The target was a DUF2169 domain-containing protein from Alphaproteobacteria.

Target sequence: MKLTFSPTRMDATLTASVAGDVLTLNGSALDFSPLPPGATLPCAAIGCDWIAGDVTRDEAGVLSVPLILPHGPIPWPAPPEAQAVTHPEPMEVGDGPVALPHYEAPQIEEDAE

Starting binder sequence: SRAARRLRRRYRGLRQPLRLDGYTIVAAVRAPNVPLSAVLELLRRFHELYARGEMERLAEEDAIRPVEIGSYTFEVAVERQ

Computed backbone of the complex, before any changes:
């Protein structure tokens, strides 16, 4: 399964796991096993807000799923570490938990004096 | 195609096109909550027709066809991309 990412600043978090052609997102299982080779499934037909675009299976049988990638605020100028979520690379994933790209900005400590 | 344009205007259910390499399948249904499994079964049936070389004939006919999957009735038109 190949995952691609559309970065989105939001407070929500995403967890993902894979079992064959089943993609589970925040506990909701999406079973793409019936998707034929050479077919495109529009995201509106999937009914999951974490799907960022159309889901495809190529003629070789490889499933491609575009996901929303949530992330926190990015400092300006963006540090190099933030590139993991601002310019995320596609991932080819097997079974198990997905190590989604992430970035956590350093917190500025506030002293209430 | 005229059949596909009629479907896109008439129905609001699943009106986004499904694609099989070289063909677009425009499907409409009146039900508000079509499960993913029903949409995927529709694709599976058209993939069988695609594998048998029947999709060109369906596109040339330019017709709206009922396809029943479980309790859902899809109205379907096929067009060449």
């Amino acid at each position: 399964m190949k995952l691609t990412f559309s970065p989105t600043r939001m407070d929500a978090t995403l967890t993902a796991s894979v079992a064959g052609d089943v993609l589970t997102l925040n506990g909701s299982a999406l079973d793409f096993s019936p998707l034929p080779p050479g077919a495109t499934l529009p995201c509106a037909a999937i009914g999951c807000d974490w799907i960022a675009g159309d889901v495809t299976r190529d003629e070789a049988g490889v499933l491609s799923v575009p996901l929303i990638l949530p992330h926190g605020p990015i400092p300006w100028p963006a540090p190099p570490e933030a590139q993991a979520v601002t310019h995320p690379e596609p991932m080819e994933v097997g079974d198990g938990p997905v190590a989604l790209p992430h970035y956590e900005a350093p917190q500025i400590e506030e002293d209430a004096e | 195609s005229r059949a596909a344009r009629r479907l896109r205007r008439r129905y609001r259910g699943l009106r986004q096109p499904l694609r099989l390499d070289g063909y677009t399948i425009v499907a409409a249904v009146r039900a508000p909550n079509v499960p993913l499994s029903a949409v995927l079964e529709l694709l599976r049936r058209f993939h069988e027709l695609y594998a048998r070389g029947e999709m060109e004939r369906l596109a040339e006919e330019d017709a709206i066809r009922p396809v029943e999957i479980g309790s859902y009735t899809f109205e379907v038109a096929v067009e060449r991309q």

All structures, gains, losses and ties described here were computed rather than measured.

## Variant 1: L43M

The starting design served as the first template. L43M replaced binder Leu43, which rested against target Pro36 from the second helix. The variant came out behind in the prediction. Met43 touched target Leu35 and Leu41 instead, suggesting that branched leucine fitted the proline better than the longer, flexible methionine.

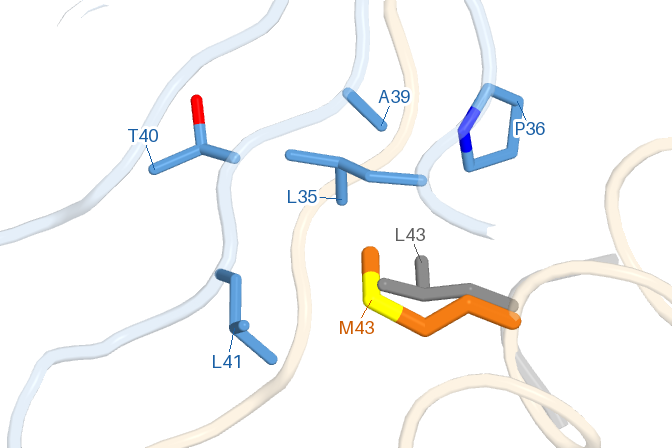
L43M with target Leu35, Pro36, Ala39, Thr40 and Leu41, showing the old side chain in gray, the new in orange and target residues in blue. These views use one predicted model apiece and draw its polar contacts as dashes; only those that persist from model to model count as bonds in the text.

## Variant 2: A31P

A31P changed a binder loop alanine that had no lasting contact with the target. The prediction was essentially unchanged, and the template was kept. Proline restricts backbone motion, but it made no lasting contact either.

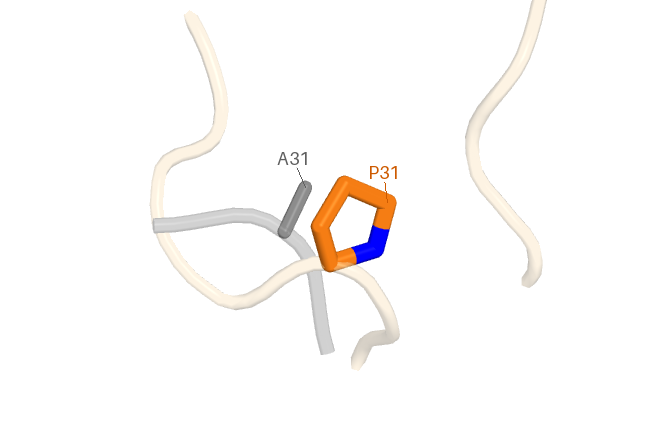
A31P, with no target residue near enough to be drawn.

## Variant 3: H47L

Binder His47, in the second helix, lay against target Pro36. The H47L variant underperformed by a wide margin in silico. It could not be placed reliably on the target, leaving no new contacts to inspect. Histidine's flat ring or its polarity may have supplied something leucine lacked.

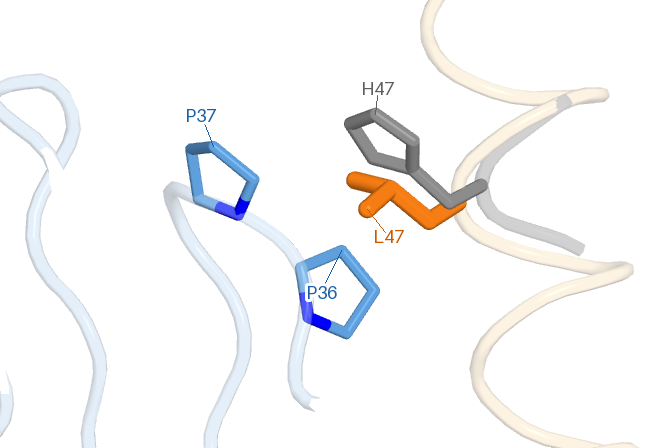
H47L laid onto the template's pose, with target Pro36 and Pro37.

## Variant 4: Q16L

Q16L replaced a glutamine in the binder's first strand that touched target Pro42. This variant came out ahead in the prediction and became the template. Leu16 kept that contact and reached Ala44 and Ala45 in a target helix, while binder Pro17 also settled against Pro42. Proline and alanine offer a nonpolar surface, which probably suited leucine better than a polar amide.

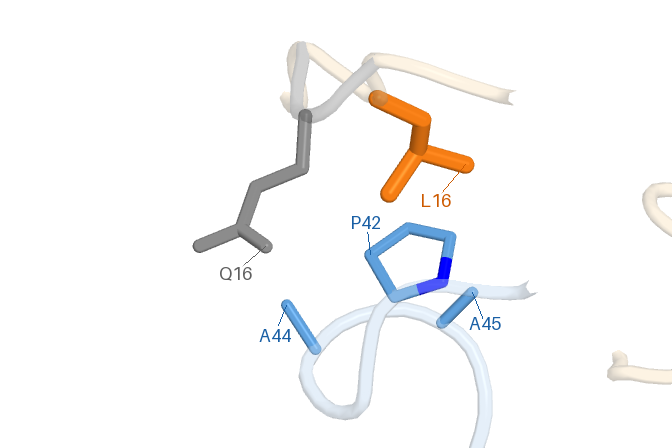
Q16L with target Pro42, Ala44 and Ala45.

## Variant 5: R44L

R44L altered an arginine in the binder's second helix with no persistent target contact. The result was roughly a tie in silico, so arginine stayed. Leu44 reached target Pro34, but binder Leu16 lost target Pro42 and binder Leu36 lost target Leu41. The gain and losses may have cancelled.

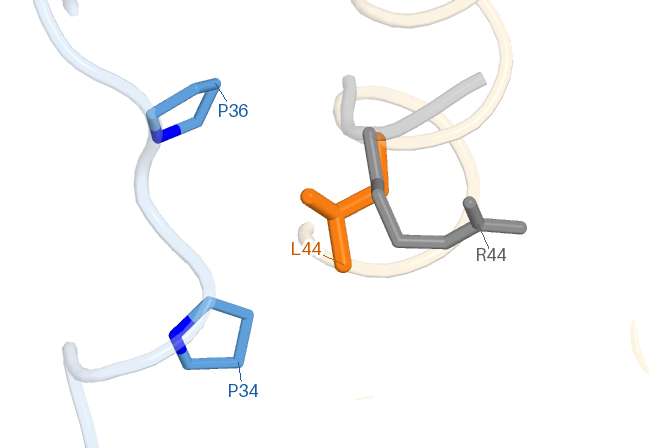
R44L with target Pro34 and Pro36.

## Variant 6: P17I and H47M

P17I changed the binder's strand proline, which touched target Pro42, and H47M changed the histidine lying on target Pro36. Together they came out far behind in the prediction. No dependable model of the complex emerged. Variant 3 made the loss of His47 a plausible cause, although the substitutions were not separated.

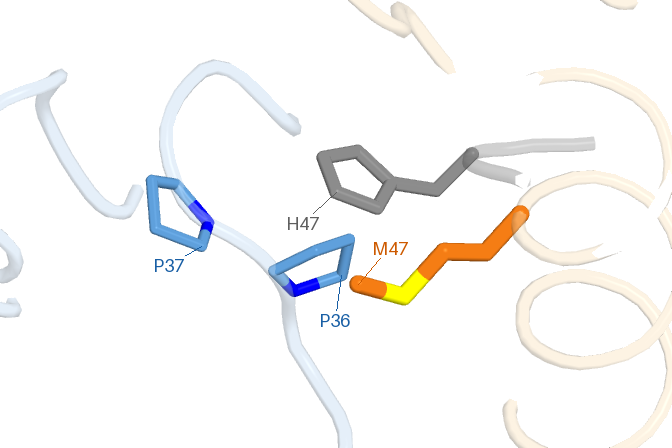
H47M with target Pro36 and Pro37.

## Variant 7: P17F and L36V

P17F was paired with L36V. Binder Pro17 had contacted target Pro42, while binder Leu36, in the second helix, sat against target Leu41 and Ile46. The pair underperformed the template in silico. Phe17 only grazed Pro42, whereas Val36 kept leucine's partners and added target Ala45. Binder Arg19 also stopped packing against target Thr40. Looser packing along the strand might explain the result, but neither substitution was tested alone.

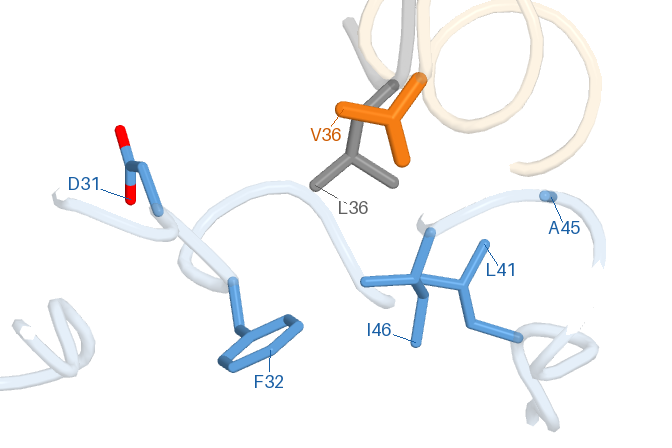
L36V with target Asp31, Phe32, Leu41, Ala45 and Ile46.

## Variant 8: L36Y

L36Y put tyrosine where binder Leu36 met target Leu41 and Ile46. The prediction placed this variant far behind. Its position on the target was uncertain, so the cause could only be guessed: a bulky ring with a polar hydroxyl may not have fitted this nonpolar patch.

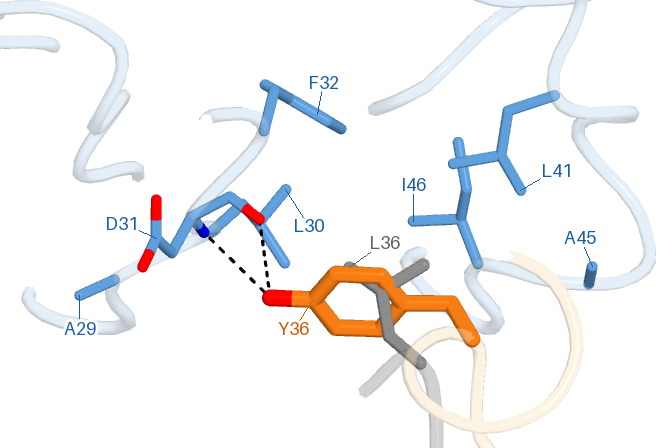
L36Y with target Ala29, Leu30, Asp31, Phe32, Leu41, Ala45 and Ile46.

## Variant 9: L20H

In the binder's first strand, L20H replaced a leucine resting on target Ala39. Variant and template finished about level in silico, and leucine was retained. His20 lightly brushed target Pro36, Pro37, Gly38 and Ala39. These glancing contacts perhaps made up for the firmer packing lost.

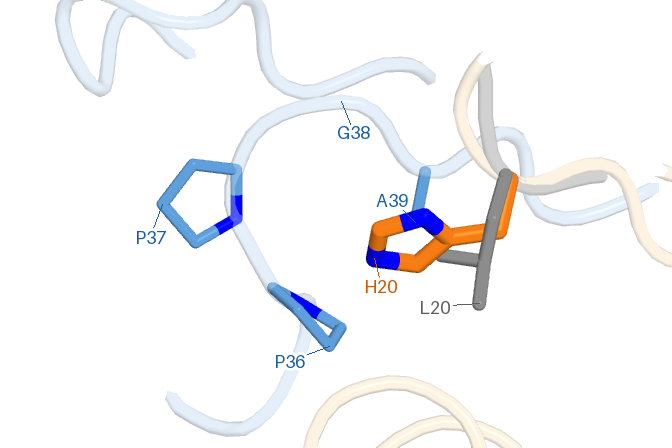
L20H with target Pro36, Pro37, Gly38 and Ala39.

## Variant 10: V39L and H47A

V39L and H47A both lay in the binder's second helix, where Val39 touched target Ala45 and His47 touched target Pro36. In silico, the combination underperformed badly. It yielded no trustworthy binding arrangement. Removing the histidine ring was again a likely cause, though crowding by the larger Leu39 could not be excluded.

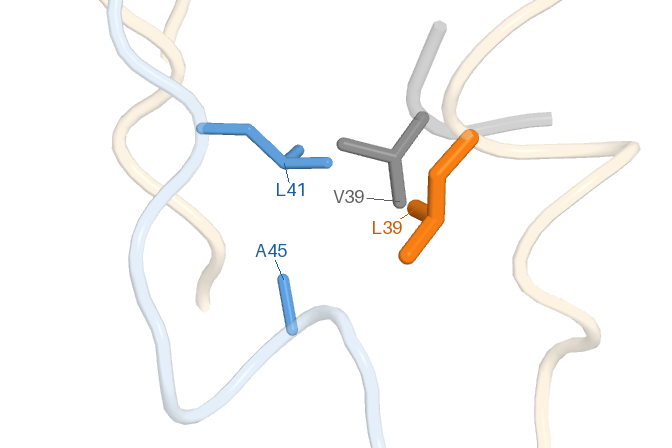
V39L with target Leu41 and Ala45.

## Variant 11: L36N

L36N exchanged the binder leucine beside target Leu41 and Ile46 for asparagine. It came out far behind the template in the prediction, and no convincing complex was obtained. Asparagine is close to leucine in size but polar, which suggested that this position needed nonpolar character as well as a suitable volume.

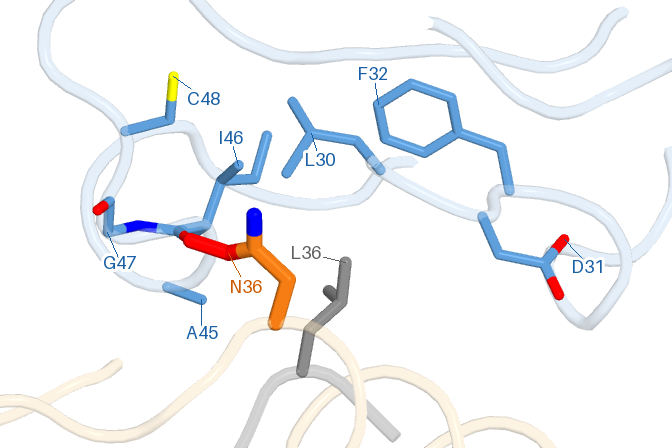
L36N with target Leu30, Asp31, Phe32, Ala45, Ile46, Gly47 and Cys48.

## Variant 12: H47L

H47L recurred, now on the template carrying Leu16, again replacing the binder histidine on target Pro36. The variant greatly underperformed in silico, and its placement was once more unreliable. The added packing at binder position 16 evidently could not compensate for losing histidine.

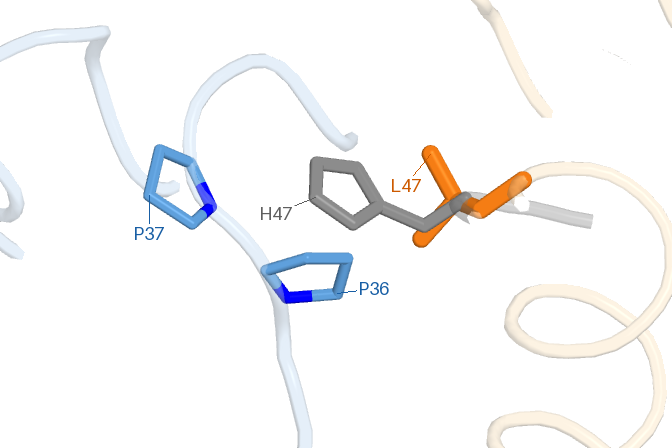
H47L with target Pro36 and Pro37.

## Variant 13: D21Q

D21Q changed binder Asp21, a loop residue that shared a backbone hydrogen bond with target Gly38 and sat near the likewise negative target Glu59. The variant came out far ahead in the prediction and became the template, carrying Q16L with it.

Gln21 kept the backbone bond, packed against Gly38, and formed hydrogen bonds to Glu59 and the backbone of target Pro37. Binder Arg19 gained a salt bridge with target Asp54, although binder Leu16 and Pro17 lost contact with target Pro42. The neutral amide probably helped both by removing charge repulsion and by donating hydrogen bonds, which a charged carboxylate cannot do.

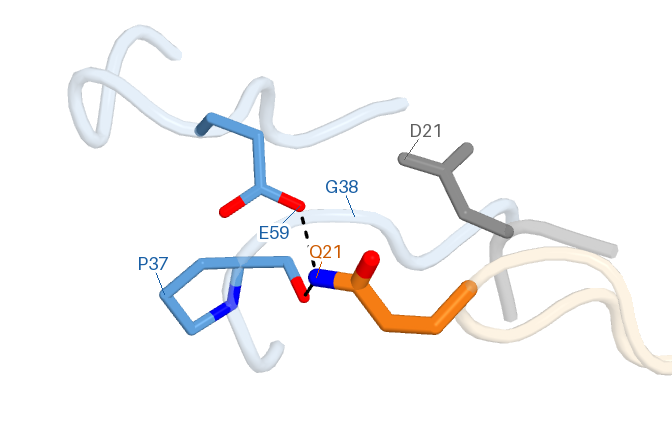
D21Q with target Pro37, Gly38 and Glu59.

## Variant 14: R19Y and H47R

R19Y and H47R came together. Arg19, in the binder's first strand, had packing and a backbone hydrogen bond with target Thr40, plus the salt bridge to target Asp54. Binder His47 rested on target Pro36. The template outperformed this variant by a large margin in silico.

Tyr19 preserved the Thr40 contacts but not the salt bridge. Arg47 still touched Pro36, hydrogen-bonded to the backbone of target Pro37 and formed a salt bridge with target Glu59, while binder Leu16 regained target Pro42. These additions did not explain the outcome. Losing the Asp54 pairing, the histidine ring or both may have outweighed them.

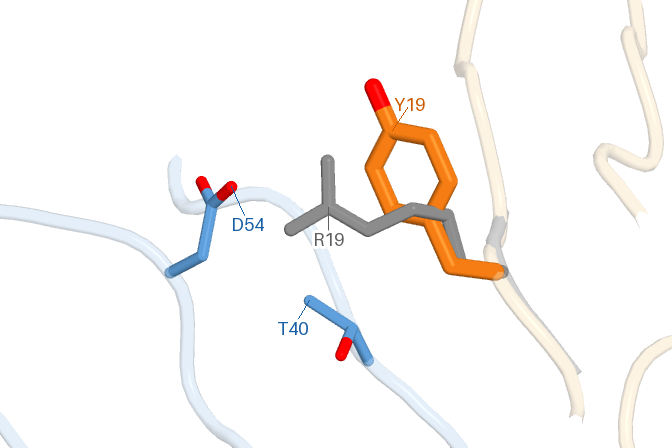
R19Y with target Thr40 and Asp54.

## Variant 15: L36P

L36P introduced proline into the binder's second helix, where leucine contacted target Leu41 and Ile46. In the prediction, it fell behind the template. The proline retained only Ile46, and binder Val39 picked up Leu41. Its short ring probably covered the patch less well and may have strained the helix.

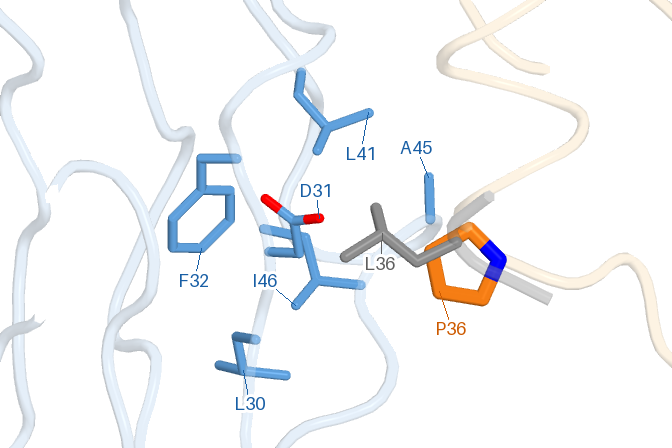
L36P with target Leu30, Asp31, Phe32, Leu41, Ala45 and Ile46.

## Variant 16: A31P and N33R

A31P and N33R changed binder loop residues that had no sustained target contact. The pair outperformed the template in silico and was carried forward. Neither new residue engaged the target steadily, but binder Leu16 and Pro17 regained target Pro42, hinting at an indirect effect through loop shape. A31P alone had tied on the starting design, so the gain might have come from N33R or from the combination in this newer template.

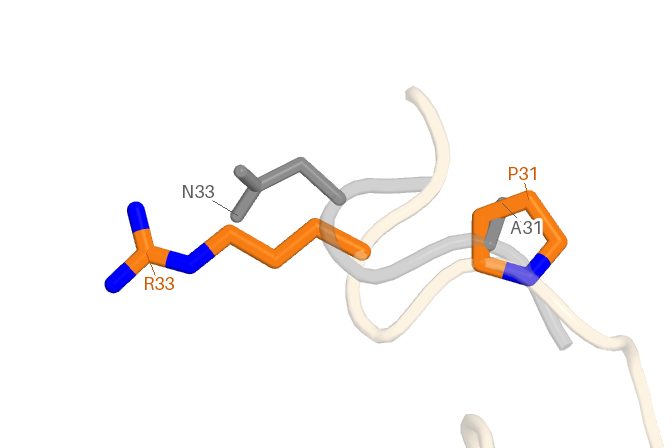
N33R and A31P, with no target residue near enough to be drawn.

## What the predictions favored

Variant 16 was the best design overall. With Q16L, D21Q, A31P and N33R, it came out far ahead of the start in the prediction, and its interface was modelled with confidence.

Final binder sequence: SRAARRLRRRYRGLRLPLRLQGYTIVAAVRPPRVPLSAVLELLRRFHELYARGEMERLAEEDAIRPVEIGSYTFEVAVERQ

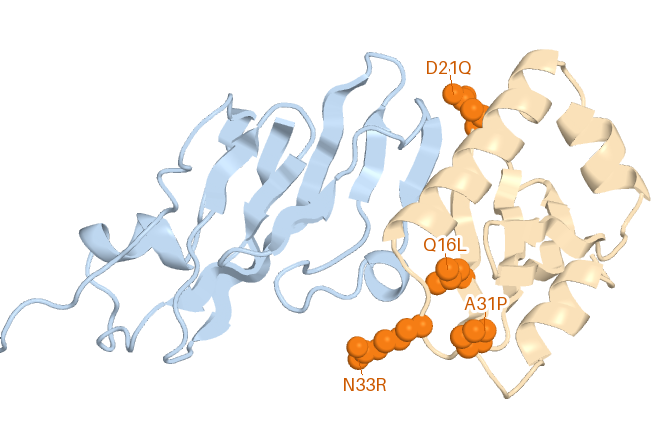
The whole final complex, with the target pale blue, the binder pale orange and side chains that differ from the start as orange spheres.

The predictions favored a binder whose strand and adjoining loop made backbone hydrogen bonds from positions 19 and 21 to target Thr40 and Gly38. Binder position 16 preferred nonpolar leucine against target Pro42, Ala44 and Ala45, with binder Pro17 and Leu18 also covering Pro42. Position 21 preferred a neutral hydrogen-bond donor near target Glu59. Binder Arg19 supplied a positive partner for target Asp54, though its value was never isolated, and position 20 tolerated leucine or histidine.

On the binder's second helix, the predictions favored medium-sized, nonpolar Leu36 against target Ile46, with Leu43 and the ring of His47 against target Pro36. Binder Val39 covered target Ala45, and binder Leu40, never varied, covered target Pro34, Leu35 and Leu41. They argued against a negative charge at binder position 21, a bulky, polar or proline residue at 36, methionine at 43, and replacing His47, since every variant lacking it came out far behind.